# A nanobody against a Nocardia response regulator

A glutamate stands on a helix of this target, a response regulator from Nocardia, with small alanines and greasy leucines for neighbours. We follow a nanobody as it is mutated against this protein, comparing each trial with the incumbent, the best design so far. All the structures and binding outcomes here are computed, and none has been measured.

Target sequence: MNTHQLSITRAPQPPIPPSHPAPASRVLVVERHATTAEMALLVLAAAGYDALHAGSGAQALTLTPQWHPDLILLDILLPDLSGIDVCLRLCQTSSAPVMIVTAETEPAIIDLALTAGACDYLPKPFRTADLITRIGTRLGR

Starting nanobody: QVQLVESGGGLVQAGGSLRLSCAASGFDVSDNYMYWYRQAPGKEREWVAAISTFGGFTEYADSVKGRFTISRDNAKNTVYLQMNSLKPEDTAVYYCYVYYNEEYWGQGTQVTVSA

In silico complex, binder last:
């Protein structure tokens, strides 16, 4: 889990160009609706992230150990599996923070996801700036 | 009803190329994320590539990035996997996949890469 830290200002130094670009952080988008997923991928790409879609809970559980995301955006309203169970399994088998992004409004359900190990919750609909800020916080940016 | 039919596999020497096709029916490839997976003998099925809907975003497994290209032709309702610079470790059965209310897999096409 990334740590958010306060910045300490120092005298500016000239930037040293990297010998090759650092790889973009990987975000797995678990979203049953392809159009909603595409919008999230557009926002993530514009923010400099590398994004991959999973359309179901089963697919998220398969792709995670193969693609190694740095963060997982999980809608718990899944077509095939309990979103709480998927959240629990992802948190237990991957070091990537799991952030809940969902239209689910029942507080008890949200609390279960956080208890299962989710690090954050963003209700739909959301502003793109809010999404990017929260992702950056969890990735230590 | 949803069907996925892969074709284009075969035997090829290392360094060679193949193009796989996945002809889809019962849904539109343009509206769905499409995926390629593969399964080598004695191994678990692994993800290879994905292509988004209208935005055309693609992603690849690290082992094939730079060598494989996923694409689609919406008029033919078909997804492709262009495989270049093939290596013996690419030998596998290649599967097309979509989630469309439930999981659908093609029957697979064999790719064999000889040294």
């Amino acid at each position: 889990m990334n740590t958010h830290q306060l910045s300490i200002t120092r005298a500016p130094q000239p930037p040293i160009p990297p010998s090759h670009p650092a790889p973009a952080s990987r975000v797995l988008v678990v979203e049953r609706h392809a159009t909603t997923a595409e919008m999230a991928l557009l926002v993530l790409a514009a923010a400099g992230y590398d994004a991959l879609h999973a359309g179901s809970g089963a697919q998220a559980l398969t792709l995670t150990p193969q693609w190694h995301p740095d963060l997982i955006l999980l809608d718990i309203l899944l077509p095939d599996l309990s979103g709480i169970d998927v959240c629990l399994r992802l948190c237990q088998t991957s070091s990537a923070p799991v952030m809940i992004v969902t239209a689910e409004t029942e507080p008890a359900i949200i609390d279960l996801a956080l208890t299962a190990g989710a690090c954050d919750y963003l209700p739909k609909p959301f502003r793109t700036a809010d999404l990017i800020t929260r992702i950056g916080t969890r990735l230590g940016r | 009803q949803v069907q996925l039919v892969e074709s284009g596999g075969g035997l090829v020497q290392a360094g060679g190329s193949l193009r796989l096709s996945c002809a889809a029916s019962g849904f539109d490839v343009s509206d769905n994320y499409m995926y390629w997976y593969r399964q080598a003998p004695g191994k678990e099925r692994e993800w290879v590539a994905a292509i988004s809907t209208f935005g055309g975003f693609t992603e690849y497994a690290d082992s094939v990035k730079g060598r494989f290209t996923i694409s689609r032709d919406n008029a033919k309702n078909t997804v492709y996997l262009q495989m270049n610079s093939l290596k013996p470790e690419d030998t596998a059965v290649y599967y097309c996949y979509v989630y469309y209310n439930e999981e659908y897999w093609g029957q697979g096409t064999q790719v064999t890469v000889s040294a």

Residues are numbered sequentially along each chain, not by an antibody scheme. Mutations are always in the nanobody, whose three variable loops are CDR1, CDR2 and CDR3.

## Trial 1

Does predicted binding survive G55→K intact? No, it weakens.

This CDR2 mutation replaces the most flexible residue with a long, positively charged one. Neither the starting design nor the variant can be placed reliably on the target, so there are no contacts to explain the decline. The starting design remains the incumbent.

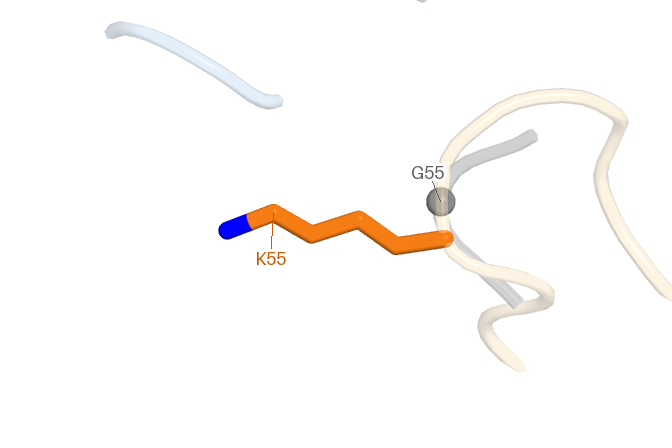
Close-up of G55→K, with the old binder laid onto the new pose and no target residue near enough to draw; in the close-ups, old side chains are gray, new ones orange and target residues blue. Only one of the repeated predictions is pictured each time, with dashes for its possible hydrogen bonds; the discussion ignores those that don't recur across predictions.

## Trial 2

Does S52→F favour or disfavour binding in the model? It disfavours it.

A small hydroxyl side chain in CDR2 becomes a bulky ring. The binding position is again uncertain both before and after, which leaves the cause unknown. The nanobody keeps S52.

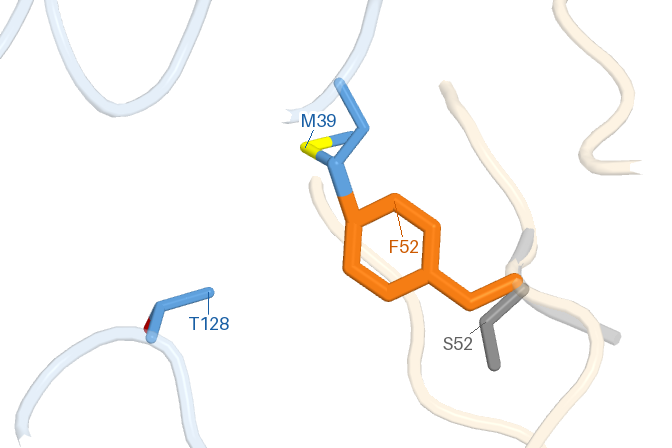
Close-up of S52→F with target M39 and T128, the old binder laid onto the new pose.

## Trial 3

Is Y97→L/Y99→F an improvement in predicted binding? Yes, it is.

With these two CDR3 tyrosines replaced, the nanobody settles into a credible pose. Its F99 rests against target loop residues G55, S56 and P79, while its L97 only grazes target Q59. Glycine and proline offer surfaces that a ring can lie against, which may help, but the mutations arrive together and neither can take the credit alone. This variant becomes the incumbent.

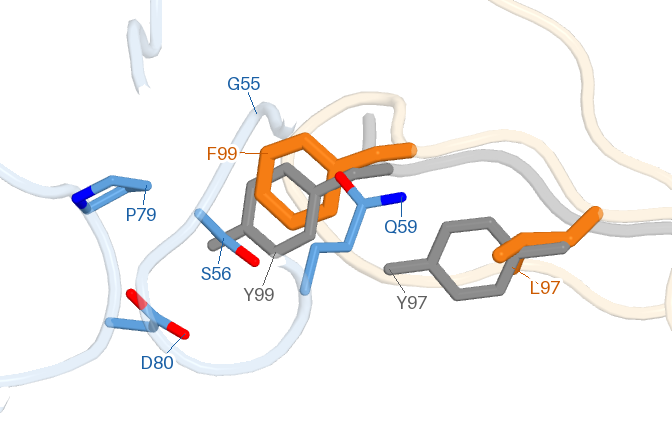
Close-up of Y97→L/Y99→F with target G55, S56, Q59, P79 and D80.

## Trial 4

Would you expect Y33→N/E59→W to bind less well than the incumbent? Yes, much weaker binding is predicted.

In the incumbent, Y33 of CDR1 lies against target A34, A37, L41 and H53, and hydrogen-bonds to the side chain and backbone of target E38, the helix glutamate. E59 of CDR2 touches target L52 and W67 and hydrogen-bonds to the latter, though it sits near the like charge of target D50.

The variant has no dependable pose. Asparagine may cover too little surface, or tryptophan may be too bulky, and this trial cannot separate the two. Both mutations are dropped.

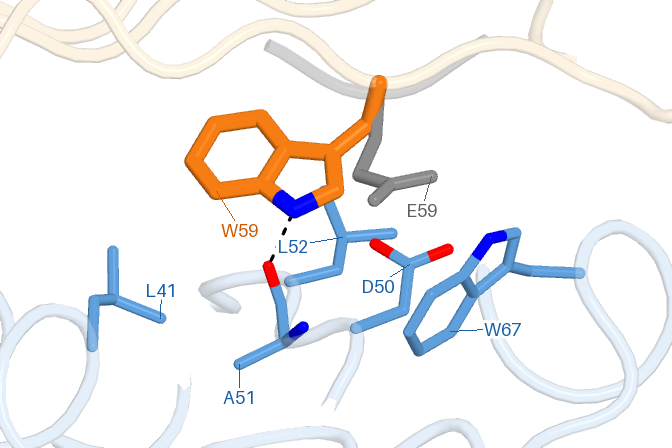
Close-up of E59→W with target L41, D50, A51, L52 and W67.

## Trial 5

Does modelled binding come through Y33→T unharmed? No, it weakens sharply.

Here position 33 changes alone, and that is enough to unsettle the pose. Threonine has a hydroxyl too, but it is probably too short either to span the patch from target A34 to H53 or to reach target E38. Y33 stays.

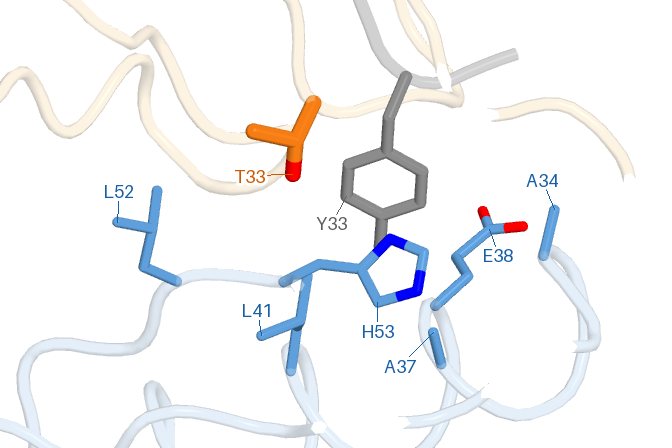
Close-up of Y33→T with target A34, A37, E38, L41, L52 and H53.

## Trial 6

Does T53→D help or hinder predicted binding? It hinders it severely.

The incumbent's T53, in CDR2, hydrogen-bonds to target E38 through both its backbone and its side chain. With aspartate there, the model finds no convincing placement. A likely reason is that a hydroxyl able to donate to the glutamate has become a negative charge that repels it. T53 is retained.

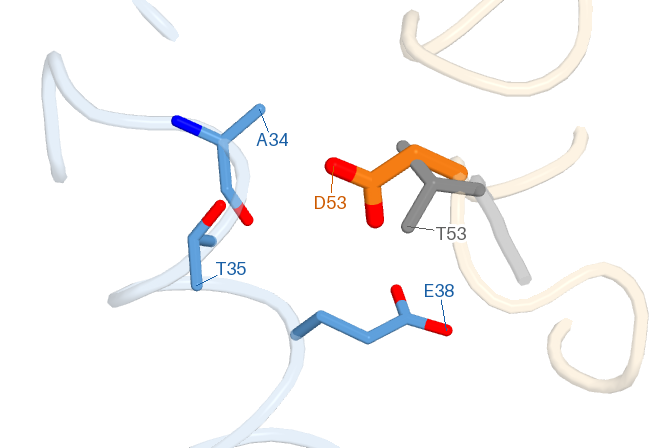
Close-up of T53→D with target A34, T35 and E38, the variant laid onto the earlier design's pose.

## Trial 7

Does E103→D improve the computed binding? No, it is a large regression.

The mutation keeps the charge and shortens a CDR3 side chain by one carbon. The nanobody's E103 only brushes target Q59, yet the variant loses its well-defined pose. So faint a contact does not explain so large an effect. The incumbent stands.

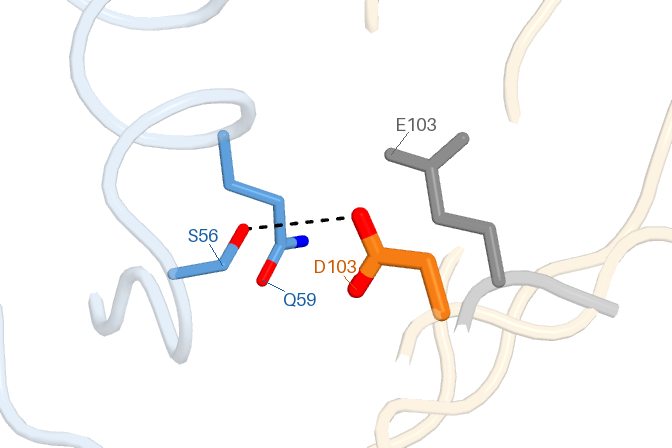
Close-up of E103→D with target S56 and Q59.

## Trial 8

Should we anticipate weaker binding from Y35→A? Yes, the prediction is far weaker.

Y35 of CDR1 leans on target Q59 and hydrogen-bonds to it, as well as to the side chain and backbone of target H53. Alanine has neither the ring nor the hydroxyl, and the pose becomes unreliable. The tyrosine seems to anchor the nanobody between a target strand and a helix, and it is kept.

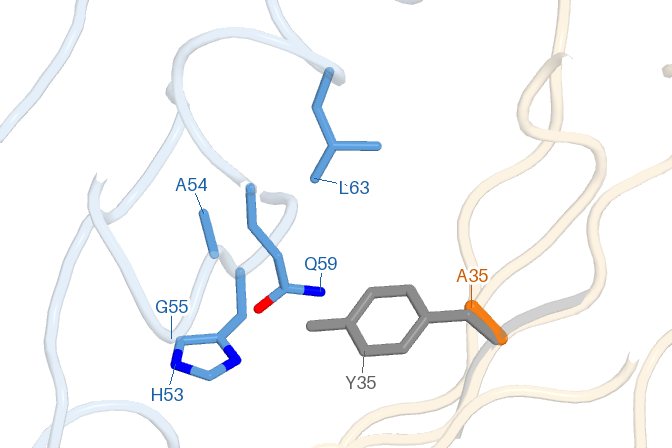
Close-up of Y35→A with target H53, A54, G55, Q59 and L63, the variant laid onto the earlier design's pose.

## Trial 9

Does predicted binding survive Y33→F intact? Yes, and it improves greatly.

Phenylalanine keeps the ring against target A34, A37, L41 and H53 but gives up the hydrogen bonds to target E38. Elsewhere, the backbone of nanobody framework residue R45 gains a hydrogen bond to target Q66.

The ring appears to be what this largely nonpolar patch needs. The hydroxyl may have cost more to bury than its bonds repaid, or held the nanobody at a poorer angle. The F33 variant takes over as incumbent.

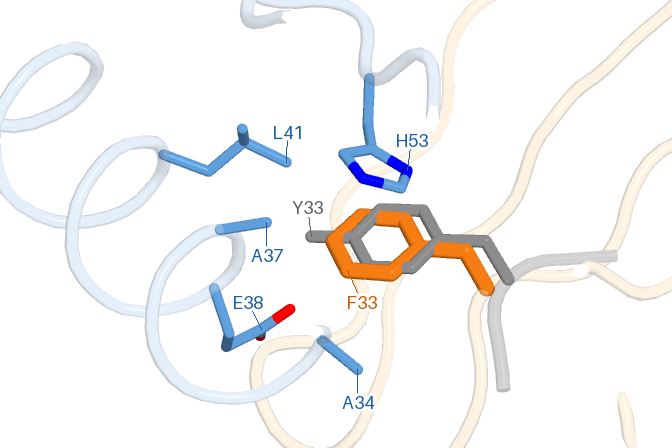
Close-up of Y33→F with target A34, A37, E38, L41 and H53.

## Trial 10

Which way does F33→S/F54→I move the modelled binding? Strongly downward.

The nanobody loses both the F33 ring and the F54 ring of CDR2, which lay against target E38, and can no longer be placed with confidence. The result fits the earlier trouble with small polar residues at position 33, although isoleucine may share the blame. Neither mutation is carried forward.

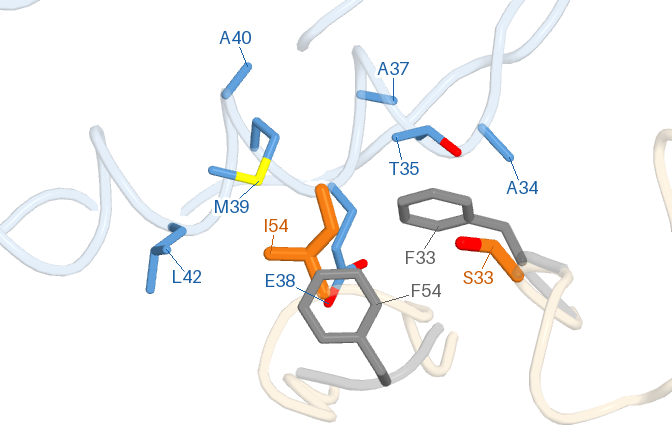
Close-up of F33→S/F54→I with target A34, T35, A37, E38, M39, A40 and L42, the variant laid onto the earlier design's pose.

## Trial 11

Is F54→S/F99→W an improvement? No, predicted binding is about the same.

Where F54 rested on target E38, S54 hydrogen-bonds to it through backbone and side chain. Nearby, nanobody G55 loses its backbone bond to that glutamate and nanobody F57 comes into contact with it. In CDR3, W99 covers target G55, S56 and P79 as F99 did, adding a hydrogen bond to the backbone of target G55.

Both positions may be tolerant, or a gain at one may cancel a loss at the other. The incumbent is unchanged.

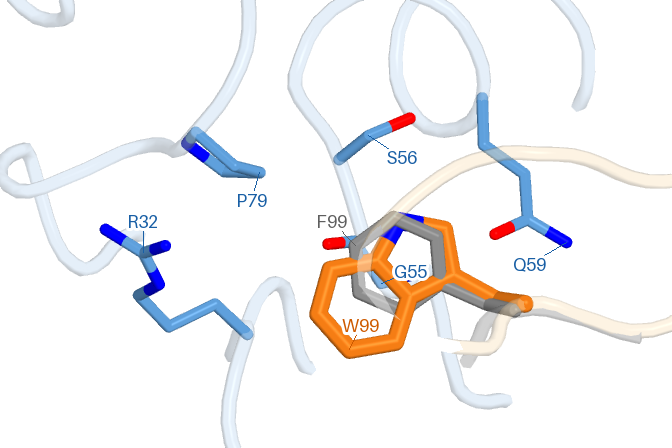
Close-up of F99→W with target R32, G55, S56, Q59 and P79.

## Trial 12

Would F57→H/E103→Q be expected to bind less well than the incumbent? Yes, far less well.

F57 of CDR2 covers target L41, L42 and A45, a hydrophobic stretch of helix. The smaller, more polar histidine holds on to only L41 of these and hydrogen-bonds to the backbone of target A51. Meanwhile, nanobody E103 skimmed target S56, A58 and Q59, whereas Q103 makes no lasting contact.

Lost hydrophobic cover is a plausible cause, but position 103 has already proved sensitive on its own. Both mutations are set aside.

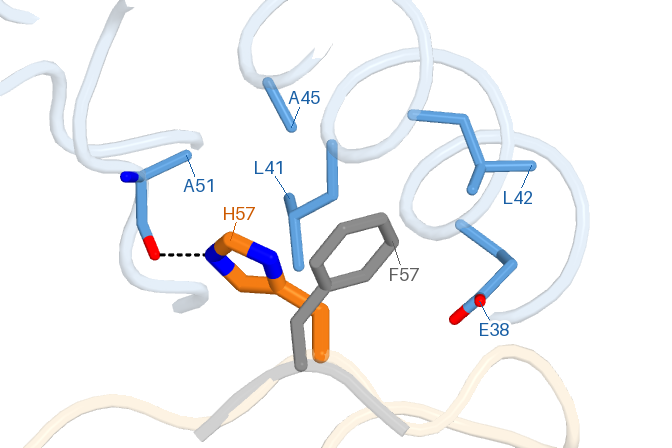
Close-up of F57→H with target E38, L41, L42, A45 and A51.

## Trial 13

Does computed binding hold up under L97→S? Yes, and it improves.

The leucine in CDR3 made only glancing contact with target Q59, and the serine has no persistent target contact at all. The contacts therefore do not account for the gain, though a smaller residue might let the loop settle more comfortably. The S97 variant is the new incumbent.

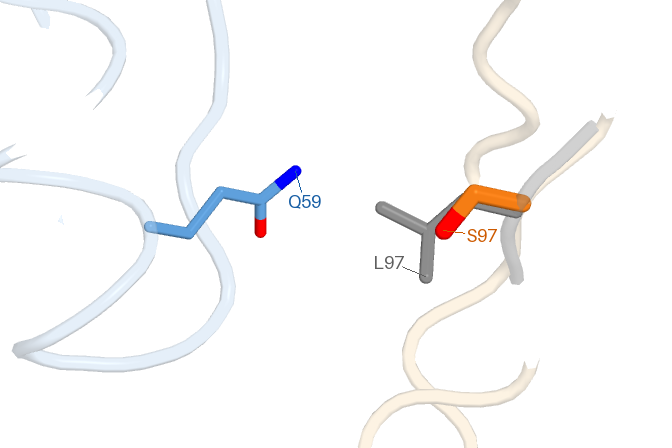
Close-up of L97→S with target Q59.

## Trial 14

Does D31→R/T53→S favour or disfavour predicted binding? It disfavours it heavily.

In CDR1, R31 grazes target A34 just as D31 did. In CDR2, S53 keeps threonine's backbone and side-chain hydrogen bonds to target E38. The charge reversal or the missing methyl group could be responsible, but the contacts reveal no cause. D31 and T53 remain.

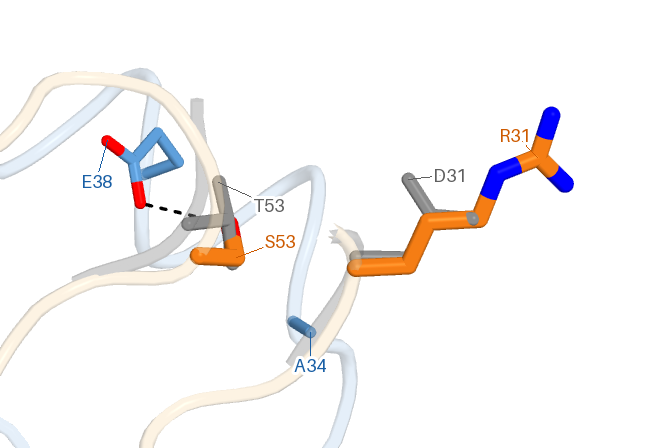
Close-up of D31→R/T53→S with target A34 and E38.

## Trial 15

Does F33→Y improve binding in the model? No, it is a major step back.

The tyrosine still lies against target A34, A37, L41 and H53, and it trades phenylalanine's simple contact with target E38 for hydrogen bonds to that residue's side chain and backbone. This mirrors trial 9: with either leucine or serine at nanobody position 97, the plain ring is predicted to do much better. F33 is kept.

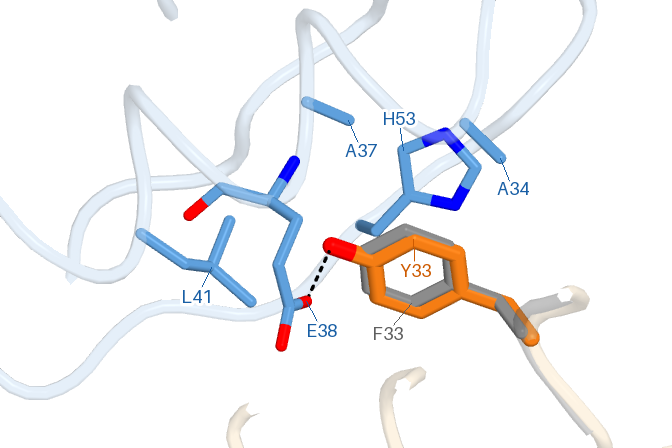
Close-up of F33→Y with target A34, A37, E38, L41 and H53.

## The resulting design

The best design comes from trial 13 and differs from the start by Y33→F/Y97→S/Y99→F. It has a confidently modelled interface and is predicted to bind far better than the starting nanobody.

Final nanobody: QVQLVESGGGLVQAGGSLRLSCAASGFDVSDNFMYWYRQAPGKEREWVAAISTFGGFTEYADSVKGRFTISRDNAKNTVYLQMNSLKPEDTAVYYCSVFYNEEYWGQGTQVTVSA

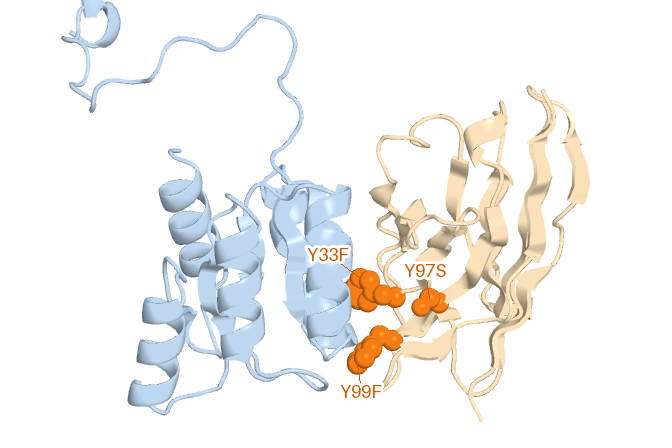
The whole final complex, with the target pale blue, the binder pale orange and the side chains that differ from the start as orange spheres.

## What this target wants

The predictions favour aromatic rings on the target's nonpolar patches. The clearest case is phenylalanine at nanobody position 33, over target A34, A37, L41 and H53. Nanobody F57 covers target L41, L42 and A45, and F99 covers target G55, S56 and P79, though neither position is tested alone.

They also favour well-placed hydrogen-bond donors. Nanobody Y35 reaches target H53 and Q59, while CDR2 surrounds target E38 with S52, T53 and the backbone of G55. Away from the main contacts, serine beats leucine at nanobody position 97, and glutamate beats aspartate at 103.

The framework contributes untested contacts: Y37 with target Q59 and L63, W47 with target L52, L63, Q66 and W67, R45 with target Q66, and a salt bridge from D62 to target R26. Like charges remain close between nanobody E59 and target D50, and between nanobody K65 and target R26.

The predictions argue against small polar residues or tyrosine at nanobody position 33, alanine at 35, and a negative charge at 53, beside target E38. They also caution against judging a design by its hydrogen bonds alone, since position 33 does best here without them.